User: The target is nitrogen regulatory protein P-II 1, from Bacillota.

Target sequence: MKKVEAIIRPEKLREVIEALRTINVTGFTVTQAQGRGQQKNTTGVYRGKSYTVNLHHKIKIEIVVSNHKVQETIQTLIRTAQTGEMGDGKIFVSTIEEMYNIRTGEPDETIDELM

Starting minibinder: HHLTIEEMEAILFPEFKEIAKILSEEGDVAKAKAAFNSIYKEVAKQFNKDEMLDIFMTAFLNVTIMYINEGDFDTADKFHDFGMEQIIEKFGNQ

Backbone model:
Amino acid sequence: MKKVEAIIRPEKLREVIEALRTINVTGFTVTQAQGRGQQKNTTGVYRGKSYTVNLHHKIKIEIVVSNHKVQETIQTLIRTAQTGEMGDGKIFVSTIEEMYNIRTGEPDETIDELM
Amino acid sequence: HHLTIEEMEAILFPEFKEIAKILSEEGDVAKAKAAFNSIYKEVAKQFNKDEMLDIFMTAFLNVTIMYINEGDFDTADKFHDFGMEQIIEKFGNQ
Repeated sequence: MKKVEAIIRPEKLREVIEALRTINVTGFTVTQAQGRGQQKNTTGVYRGKSYTVNLHHKIKIEIVVSNHKVQETIQTLIRTAQTGEMGDGKIFVSTIEEMYNIRTGEPDETIDELM
Repeated sequence: HHLTIEEMEAILFPEFKEIAKILSEEGDVAKAKAAFNSIYKEVAKQFNKDEMLDIFMTAFLNVTIMYINEGDFDTADKFHDFGMEQIIEKFGNQ
């Protein structure tokens, strides 16, 4: 099992979640991630409208996937979240050494109950 | 009296949930926009535009994420789209 953590732009949230569901990745948790005290202008396009705002918010998506799904998950995140500009975010991949089901107290090999 | 940014974000969470319900249950975008504009006017009394952008984006994202994590993707989609439209309209340069 791998843990995939993605830091993405807030305006990409809808597209990313839809794409993950389309590839049958549904075991994810979404949280806000933001750095206060650094304010930078964000330039982008949303539904055909250009904008420039001082936006510093980010979204963190935590995903647990089987090893054979990792590369498809990574490529899906990149394709849907990238703009080509600085501040697009990062993807972190780590190995899950052990996973336990809190309800049963037993080691767990499935993600359908955890996420 | 003066509220902190964090206090205002906490006040806005239930208000934005009500807007999300208008969008999902009634489909009334004009009613949702009127509710947001009323909130915008009240927040503008105390906060500058940079602070308001921070406050509104945080509150929009908190409600959107709540619906995503609950598996209500239809409401999350509608509310996220509405929130981005309001951010661009009020704070974007078109």

Advisor: All structures and effects on binding here are computed estimates, untested by experiment.

User: Would you expect N to D at position 62, with H to F at position 80, to loosen the binder's hold?

Advisor: No, they are predicted to tighten it. Binder D62 keeps the hydrogen bond to target Q32. Binder F80 gives up histidine's bond to the target's P10 backbone, but still lies against E11, L13 and Y46 and adds R14. A greasier ring may suit this patch, though neither mutation is isolated. This variant becomes the current lead.

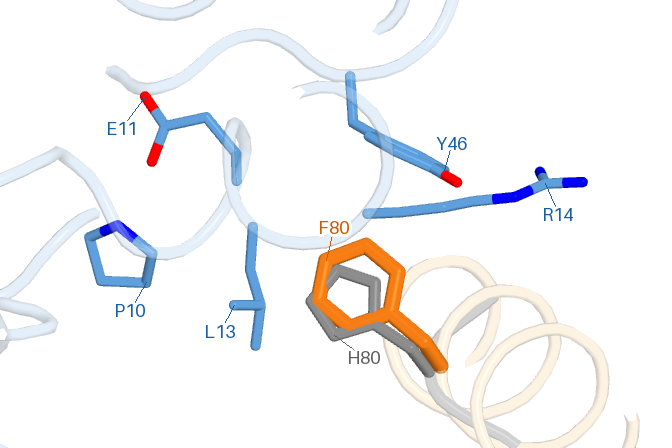
H to F at binder position 80, with the old side chain gray, the new one orange, and target P10, E11, L13, R14 and Y46 blue. Dashes in these pictures mark polar contacts in a single prediction; the text goes by what most predictions agree on, which may be fewer bonds.

User: Do L to E at position 53 and D to T at position 62 damage the interface?

Advisor: Yes, predicted binding suffers. Binder L53 rests on target T52, whereas glutamate finds no lasting partner. Binder T62 still hydrogen-bonds to target Q32. Either mutation could be responsible, and neither is kept.

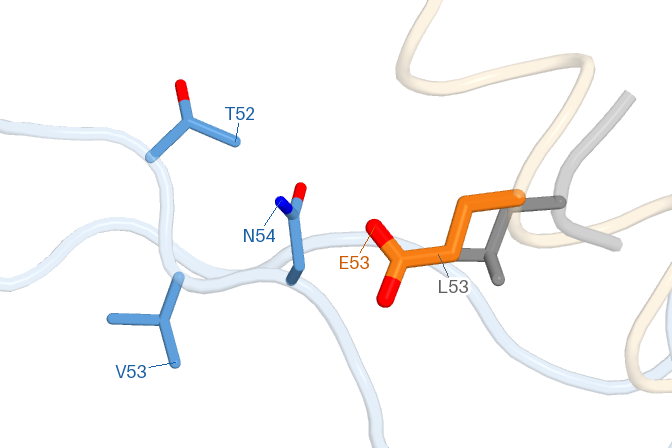
L to E at binder position 53, with target T52, V53 and N54.

User: Does L to E at position 61 impair binding?

Advisor: Yes, severely in the prediction, which no longer places the binder reliably. Binder L61 nestles among target P10, Q32 and I59. Burying a carboxylate in that largely nonpolar hollow probably costs too much, so leucine stays.

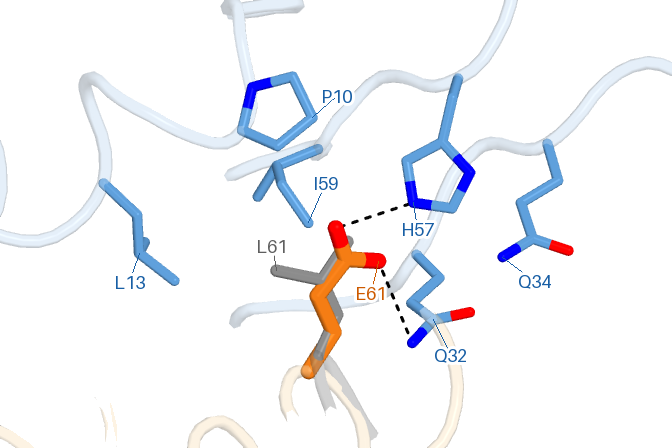
L to E at binder position 61, with target P10, L13, Q32, Q34, H57 and I59.

User: Rank Q to G at position 94 against the current lead: which binds more strongly?

Advisor: Neither; they look equivalent in the prediction. The binder's terminal residue has no persistent target contact in either form. The salt bridge from binder D54 to target R36 disappears without evident cost. The current lead stands.

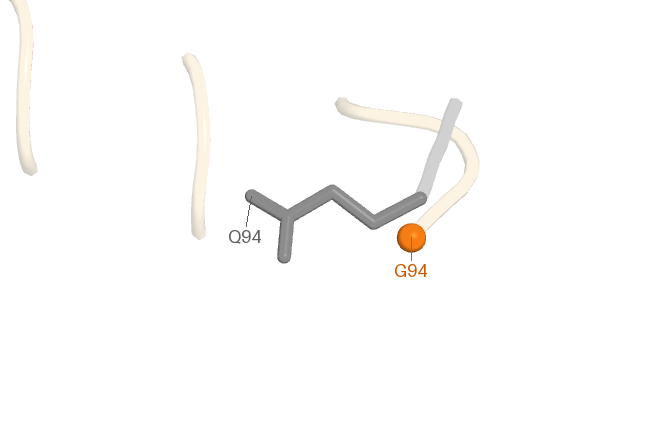
Q to G at binder position 94, with the old binder laid onto the new pose and no target residue near enough to draw.

User: Would you expect D to N at position 54, with L to I at position 61, to loosen the hold?

Advisor: Yes, the modeled hold loosens greatly. Binder N54 keeps the hydrogen bond to target H57 but loses the R36 salt bridge. Binder I61 still meets target P10 and Q32, trading I59 for H57. That salt bridge seemed dispensable in the previous trial, so isoleucine's shape may matter, but the two effects cannot be separated. Both are dropped.

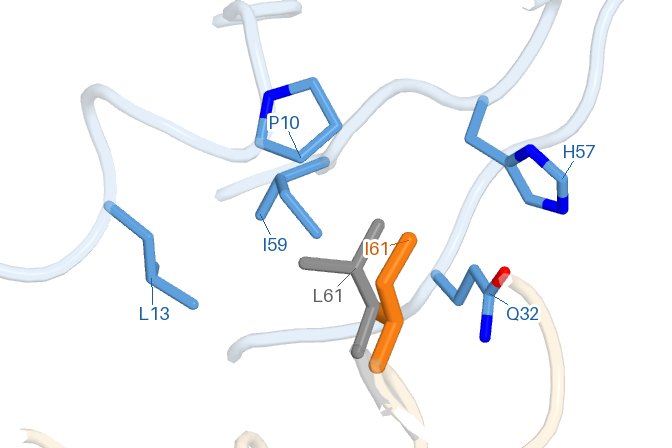
L to I at binder position 61, with target P10, L13, Q32, H57 and I59.

User: Can you tell me whether Q to E at position 94 damages the interface?

Advisor: No, binding is expected to hold. Like glutamine, glutamate has no settled contact here, so this end of the binder appears indifferent to the added charge. The current lead is unchanged.

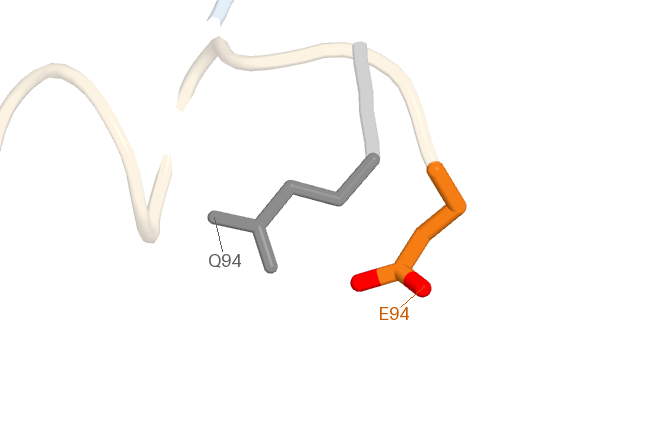
Q to E at binder position 94, with the old binder superimposed on the new pose and no target residue within drawing range.

User: Do E to F at position 6, L to I at position 53 and L to S at position 61 impair binding?

Advisor: Yes, predicted binding falls sharply, and no dependable pose emerges. In the current lead, binder E6 pairs with target R36, and binder L53 touches target T52. Small, polar serine at 61 probably leaves the hollow by target P10 and I59 underfilled, though the others may contribute. All are discarded.

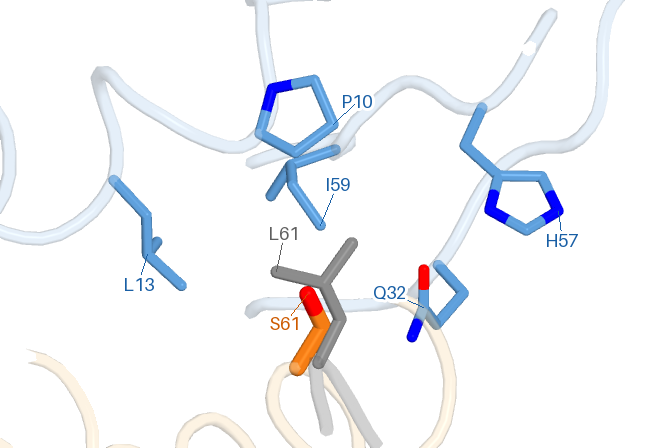
L to S at binder position 61, with target P10, L13, Q32, H57 and I59.

User: Which binds more strongly, F to Y at position 80 or the current lead?

Advisor: The variant is predicted to be stronger. Binder Y80 keeps the ring against target E11, L13 and R14 and adds hydrogen bonds to the P10 and E11 backbone. Combining aromatic packing with a polar tip likely explains the gain, even though binder D81 loses its bonds to target Y46 and R47 in this model. This is now the current lead.

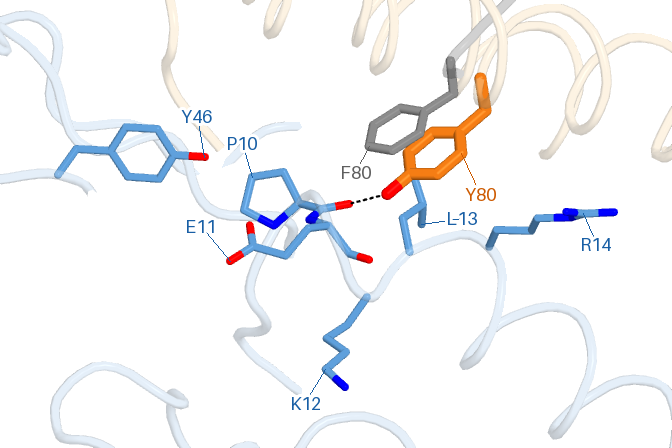
F to Y at binder position 80, with target P10, E11, K12, L13, R14 and Y46.

User: Would you expect K to N at position 21, D to F at position 77 and E to L at position 89 to loosen the hold?

Advisor: No, the computed hold tightens. Binder D77 forms a salt bridge with target R14; F77 gives that up but spreads across R14, I17 and E18 on the target's helix. Binder positions 21 and 89 make no sustained contact before or after. The broader packing is the likeliest cause, although it is not tested alone. All three enter the current lead.

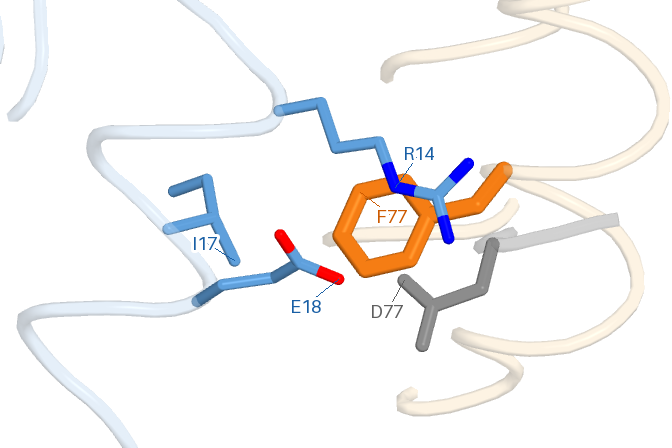
D to F at binder position 77, with target R14, I17 and E18.

User: Does I to E at position 5 damage the interface?

Advisor: No, binding likely holds in the model. Binder I5 leans on target R36, and glutamate loses that contact without forming a stable salt bridge. The contact seems peripheral, but with no gain, I5 stays.

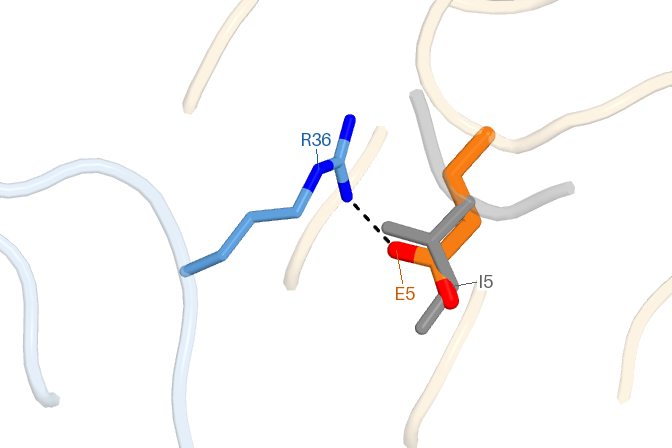
I to E at binder position 5, with target R36.

User: Do E to L at position 6, I to V at position 68 and N to E at position 69 impair binding?

Advisor: Yes, the predicted loss is large. Binder L6 cannot pair with target R36. Binder I68 sits against target L13 and I17, while the shorter valine only grazes F28 and V30. Binder E69 retains a hydrogen bond to the target's V30 backbone but no longer packs against that residue. Thinner nonpolar packing is a plausible cause, with the blame unresolved. None is kept.

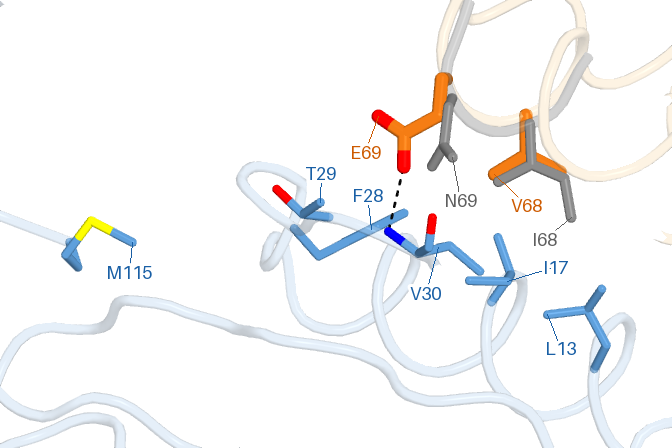
N to E at binder position 69 and I to V at position 68, with target L13, I17, F28, T29 and V30.

User: Rank E to Q at position 9 against the current lead: which binds more strongly?

Advisor: Neither; the predictions are about level. Binder E9 forms a salt bridge with target R36, and neutral glutamine lets go, as does binder E6. These charge pairs on a target loop apparently add little, perhaps because water competes for them. E9 remains.

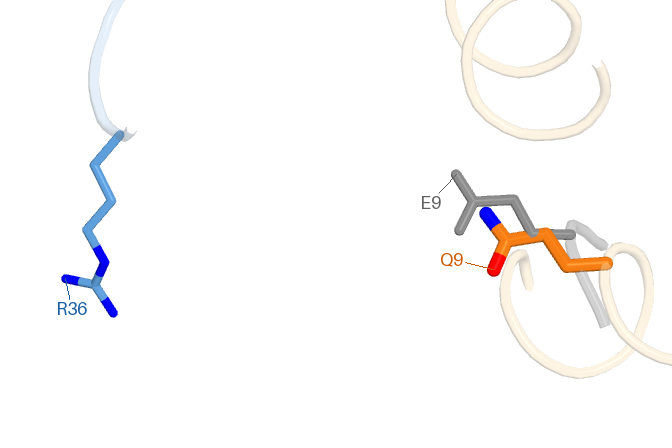
E to Q at binder position 9, with target R36.

User: Would you expect Y to R at position 80, with F to M at position 91, to loosen the hold?

Advisor: Yes, it is predicted to loosen drastically, leaving no trustworthy pose. Binder F91 only brushes target T52, so suspicion falls on position 80. Arginine removes the well-seated ring and would bring positive charge near target R14. That remains an inference from paired mutations, and both are dropped.

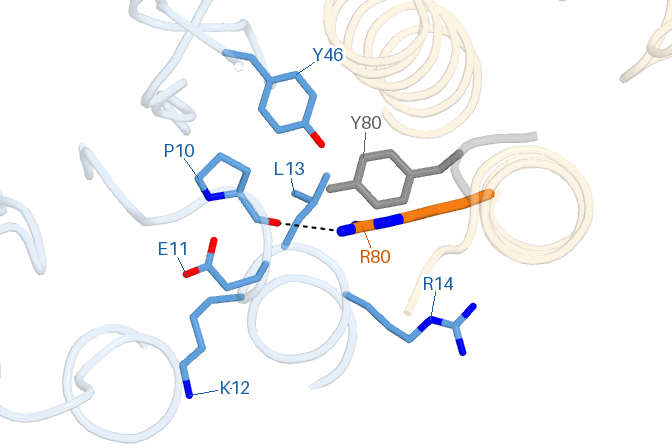
Y to R at binder position 80, with target P10, E11, K12, L13, R14 and Y46.

User: Can you tell me whether E to P at position 9 damages the interface?

Advisor: No, modeled binding is about the same. The salt bridges from binder E9 and E6 to target R36 again vanish. Even proline, which often disturbs helices, seems tolerated here. The current lead stays.

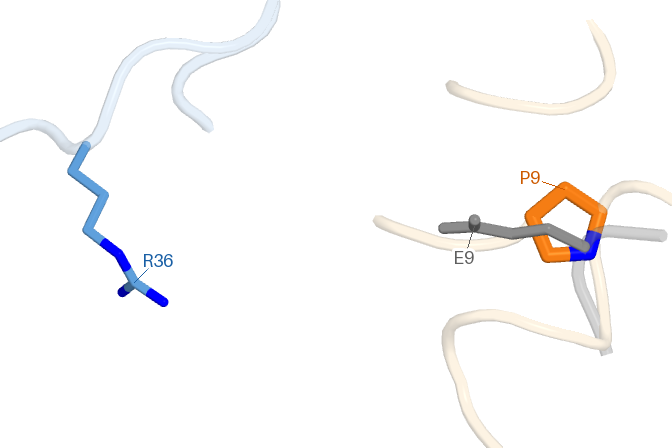
E to P at binder position 9, with target R36.

User: Do L to D at position 61, F to Y at position 73 and Y to W at position 80 impair binding?

Advisor: Yes, heavily, by prediction. Binder D61 hydrogen-bonds to target H57 but abandons P10 and I59. Binder Y73 keeps target I17 and R21 while losing F28. Binder W80 loses target L13 and the backbone bonds to P10 and E11. Charge at 61 is suspect given the glutamate result, but each mutation sacrifices something. None carries forward.

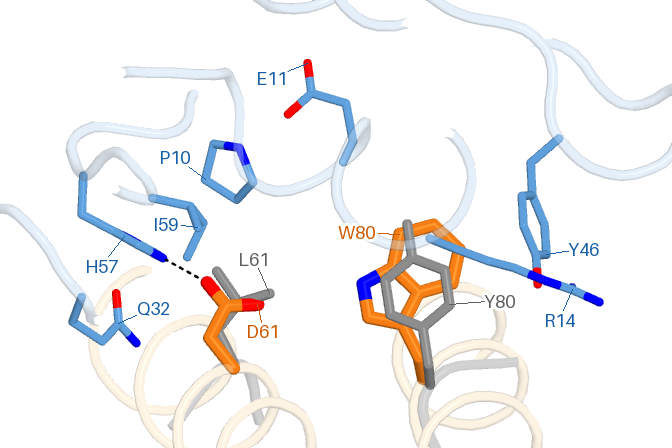
Y to W at binder position 80 and L to D at position 61, with target P10, E11, R14, Q32, Y46, H57 and I59.

User: Which binds more strongly, the current lead or a variant with T to I at position 58 and I to H at position 68?

Advisor: The current lead, by a wide predicted margin, so it stays. Binder I58 keeps its backbone bond to target Q32 but lacks the hydroxyl to bond with H57. Binder H68 leaves target L13 and lies against I17, F28 and V30, a greasy setting for a polar ring. Either change could account for the loss.

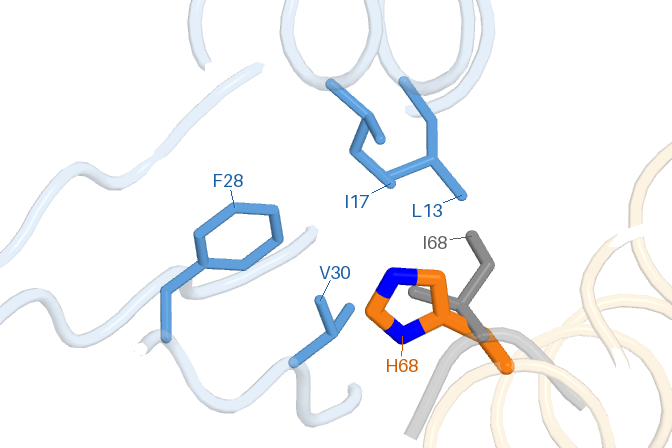
I to H at binder position 68, with target L13, I17, F28 and V30.

User: Would you expect I to E at position 5, A to E at position 10 and E to Q at position 70 to loosen the hold?

Advisor: No, the predicted hold is essentially unchanged. Binder positions 10 and 70 stay out of regular contact, while binder positions 5, 6 and 9 all release target R36. Extra acidity nearby evidently does not secure that arginine. The current lead is retained.

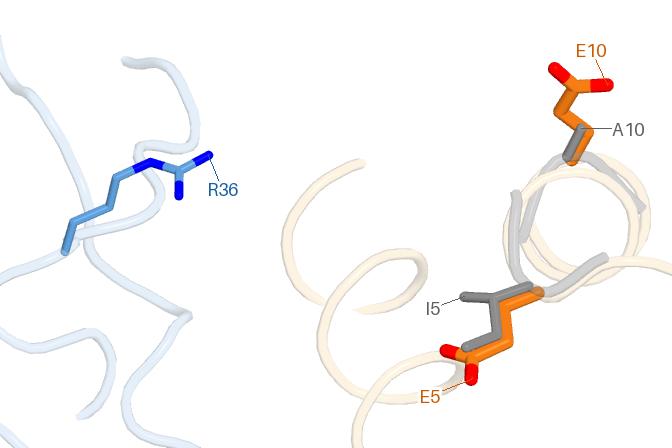
I to E at binder position 5 and A to E at position 10, with target R36.

User: Do F to K at position 77 and F to L at position 91 damage the interface?

Advisor: Yes, computed binding suffers badly. Binder K77 loses phenylalanine's contacts with target I17 and E18 and puts its positive charge beside R14. Binder L91 loses only a faint touch on target T52. Repulsion and lost packing at 77 probably dominate, though this is not isolated. Both phenylalanines stay.

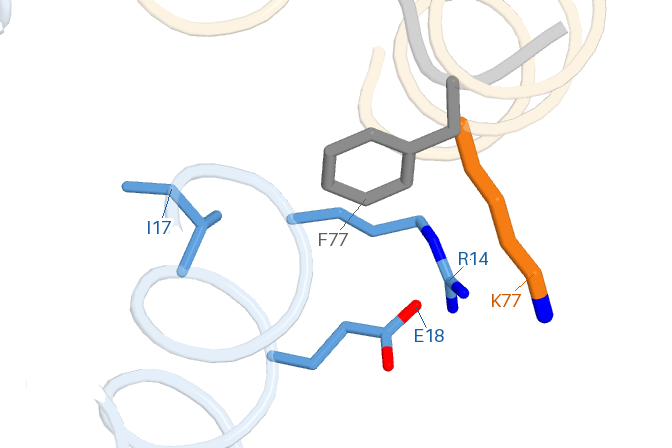
F to K at binder position 77, with target R14, I17 and E18.

User: Does L to I at position 61, on its own, impair binding?

Advisor: Yes, binding is predicted to weaken. Both side chains touch target P10, Q32, H57 and I59, so the contacts do not explain it. Isoleucine branches closer to the backbone and may fit the hollow or the binder's helix less comfortably. Leucine is kept.

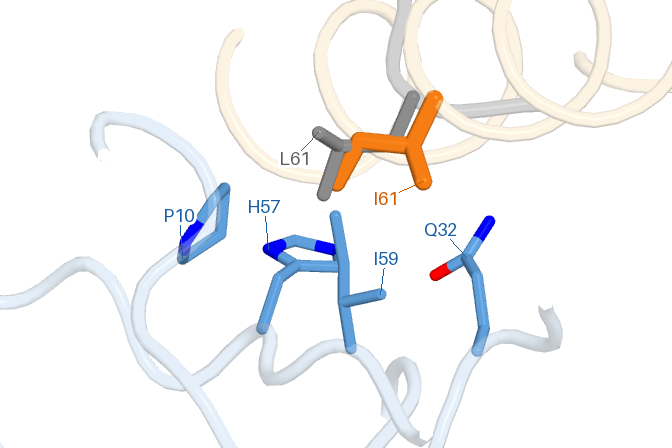
L to I at binder position 61, with target P10, Q32, H57 and I59.

User: Which design is best overall, and what does this target want?

Advisor: The best is the design from trial 9, predicted to bind far better than the start, with a confidently modeled interface. It carries K to N at position 21, N to D at 62, D to F at 77, H to Y at 80 and E to L at 89.

Final sequence: HHLTIEEMEAILFPEFKEIANILSEEGDVAKAKAAFNSIYKEVAKQFNKDEMLDIFMTAFLDVTIMYINEGDFDTAFKFYDFGMEQIILKFGNQ

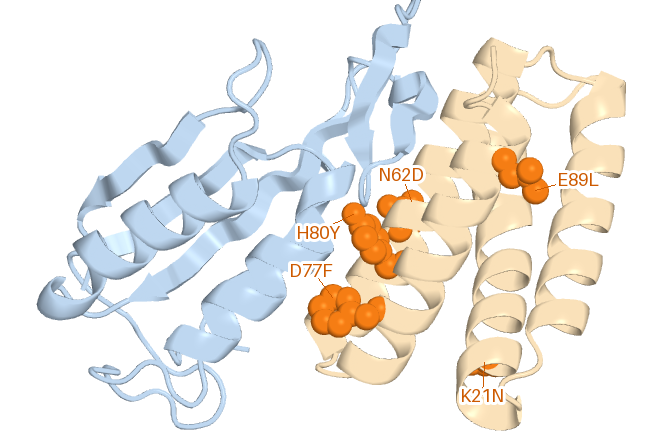
The final complex, with the target pale blue, the binder pale orange and side chains that differ from the start as orange spheres.

The predictions favor an interface carried by the binder's third and fourth helices. The clearest preferences are leucine at 61, in the hollow by target P10 and I59, and tyrosine at 80, packing against target L13 and R14 while bonding to the P10 and E11 backbone. With support only from combined mutations, they also favor phenylalanine at 77 across target R14, I17 and E18, and isoleucine at 68 against target L13 and I17.

Around this core, the best model has binder T58, D62 and N69 hydrogen-bonding to target H57, Q32 and the V30 backbone, respectively, and binder F73 covering target I17, R21 and F28. Binder positions 5, 9 and 94 tolerate the changes tried, and salt bridges to target R36 appear optional.

The predictions argue against charge or even isoleucine at 61 and, more tentatively, against a smaller or polar residue at 68 and positive charge at 77 or 80, close to target R14.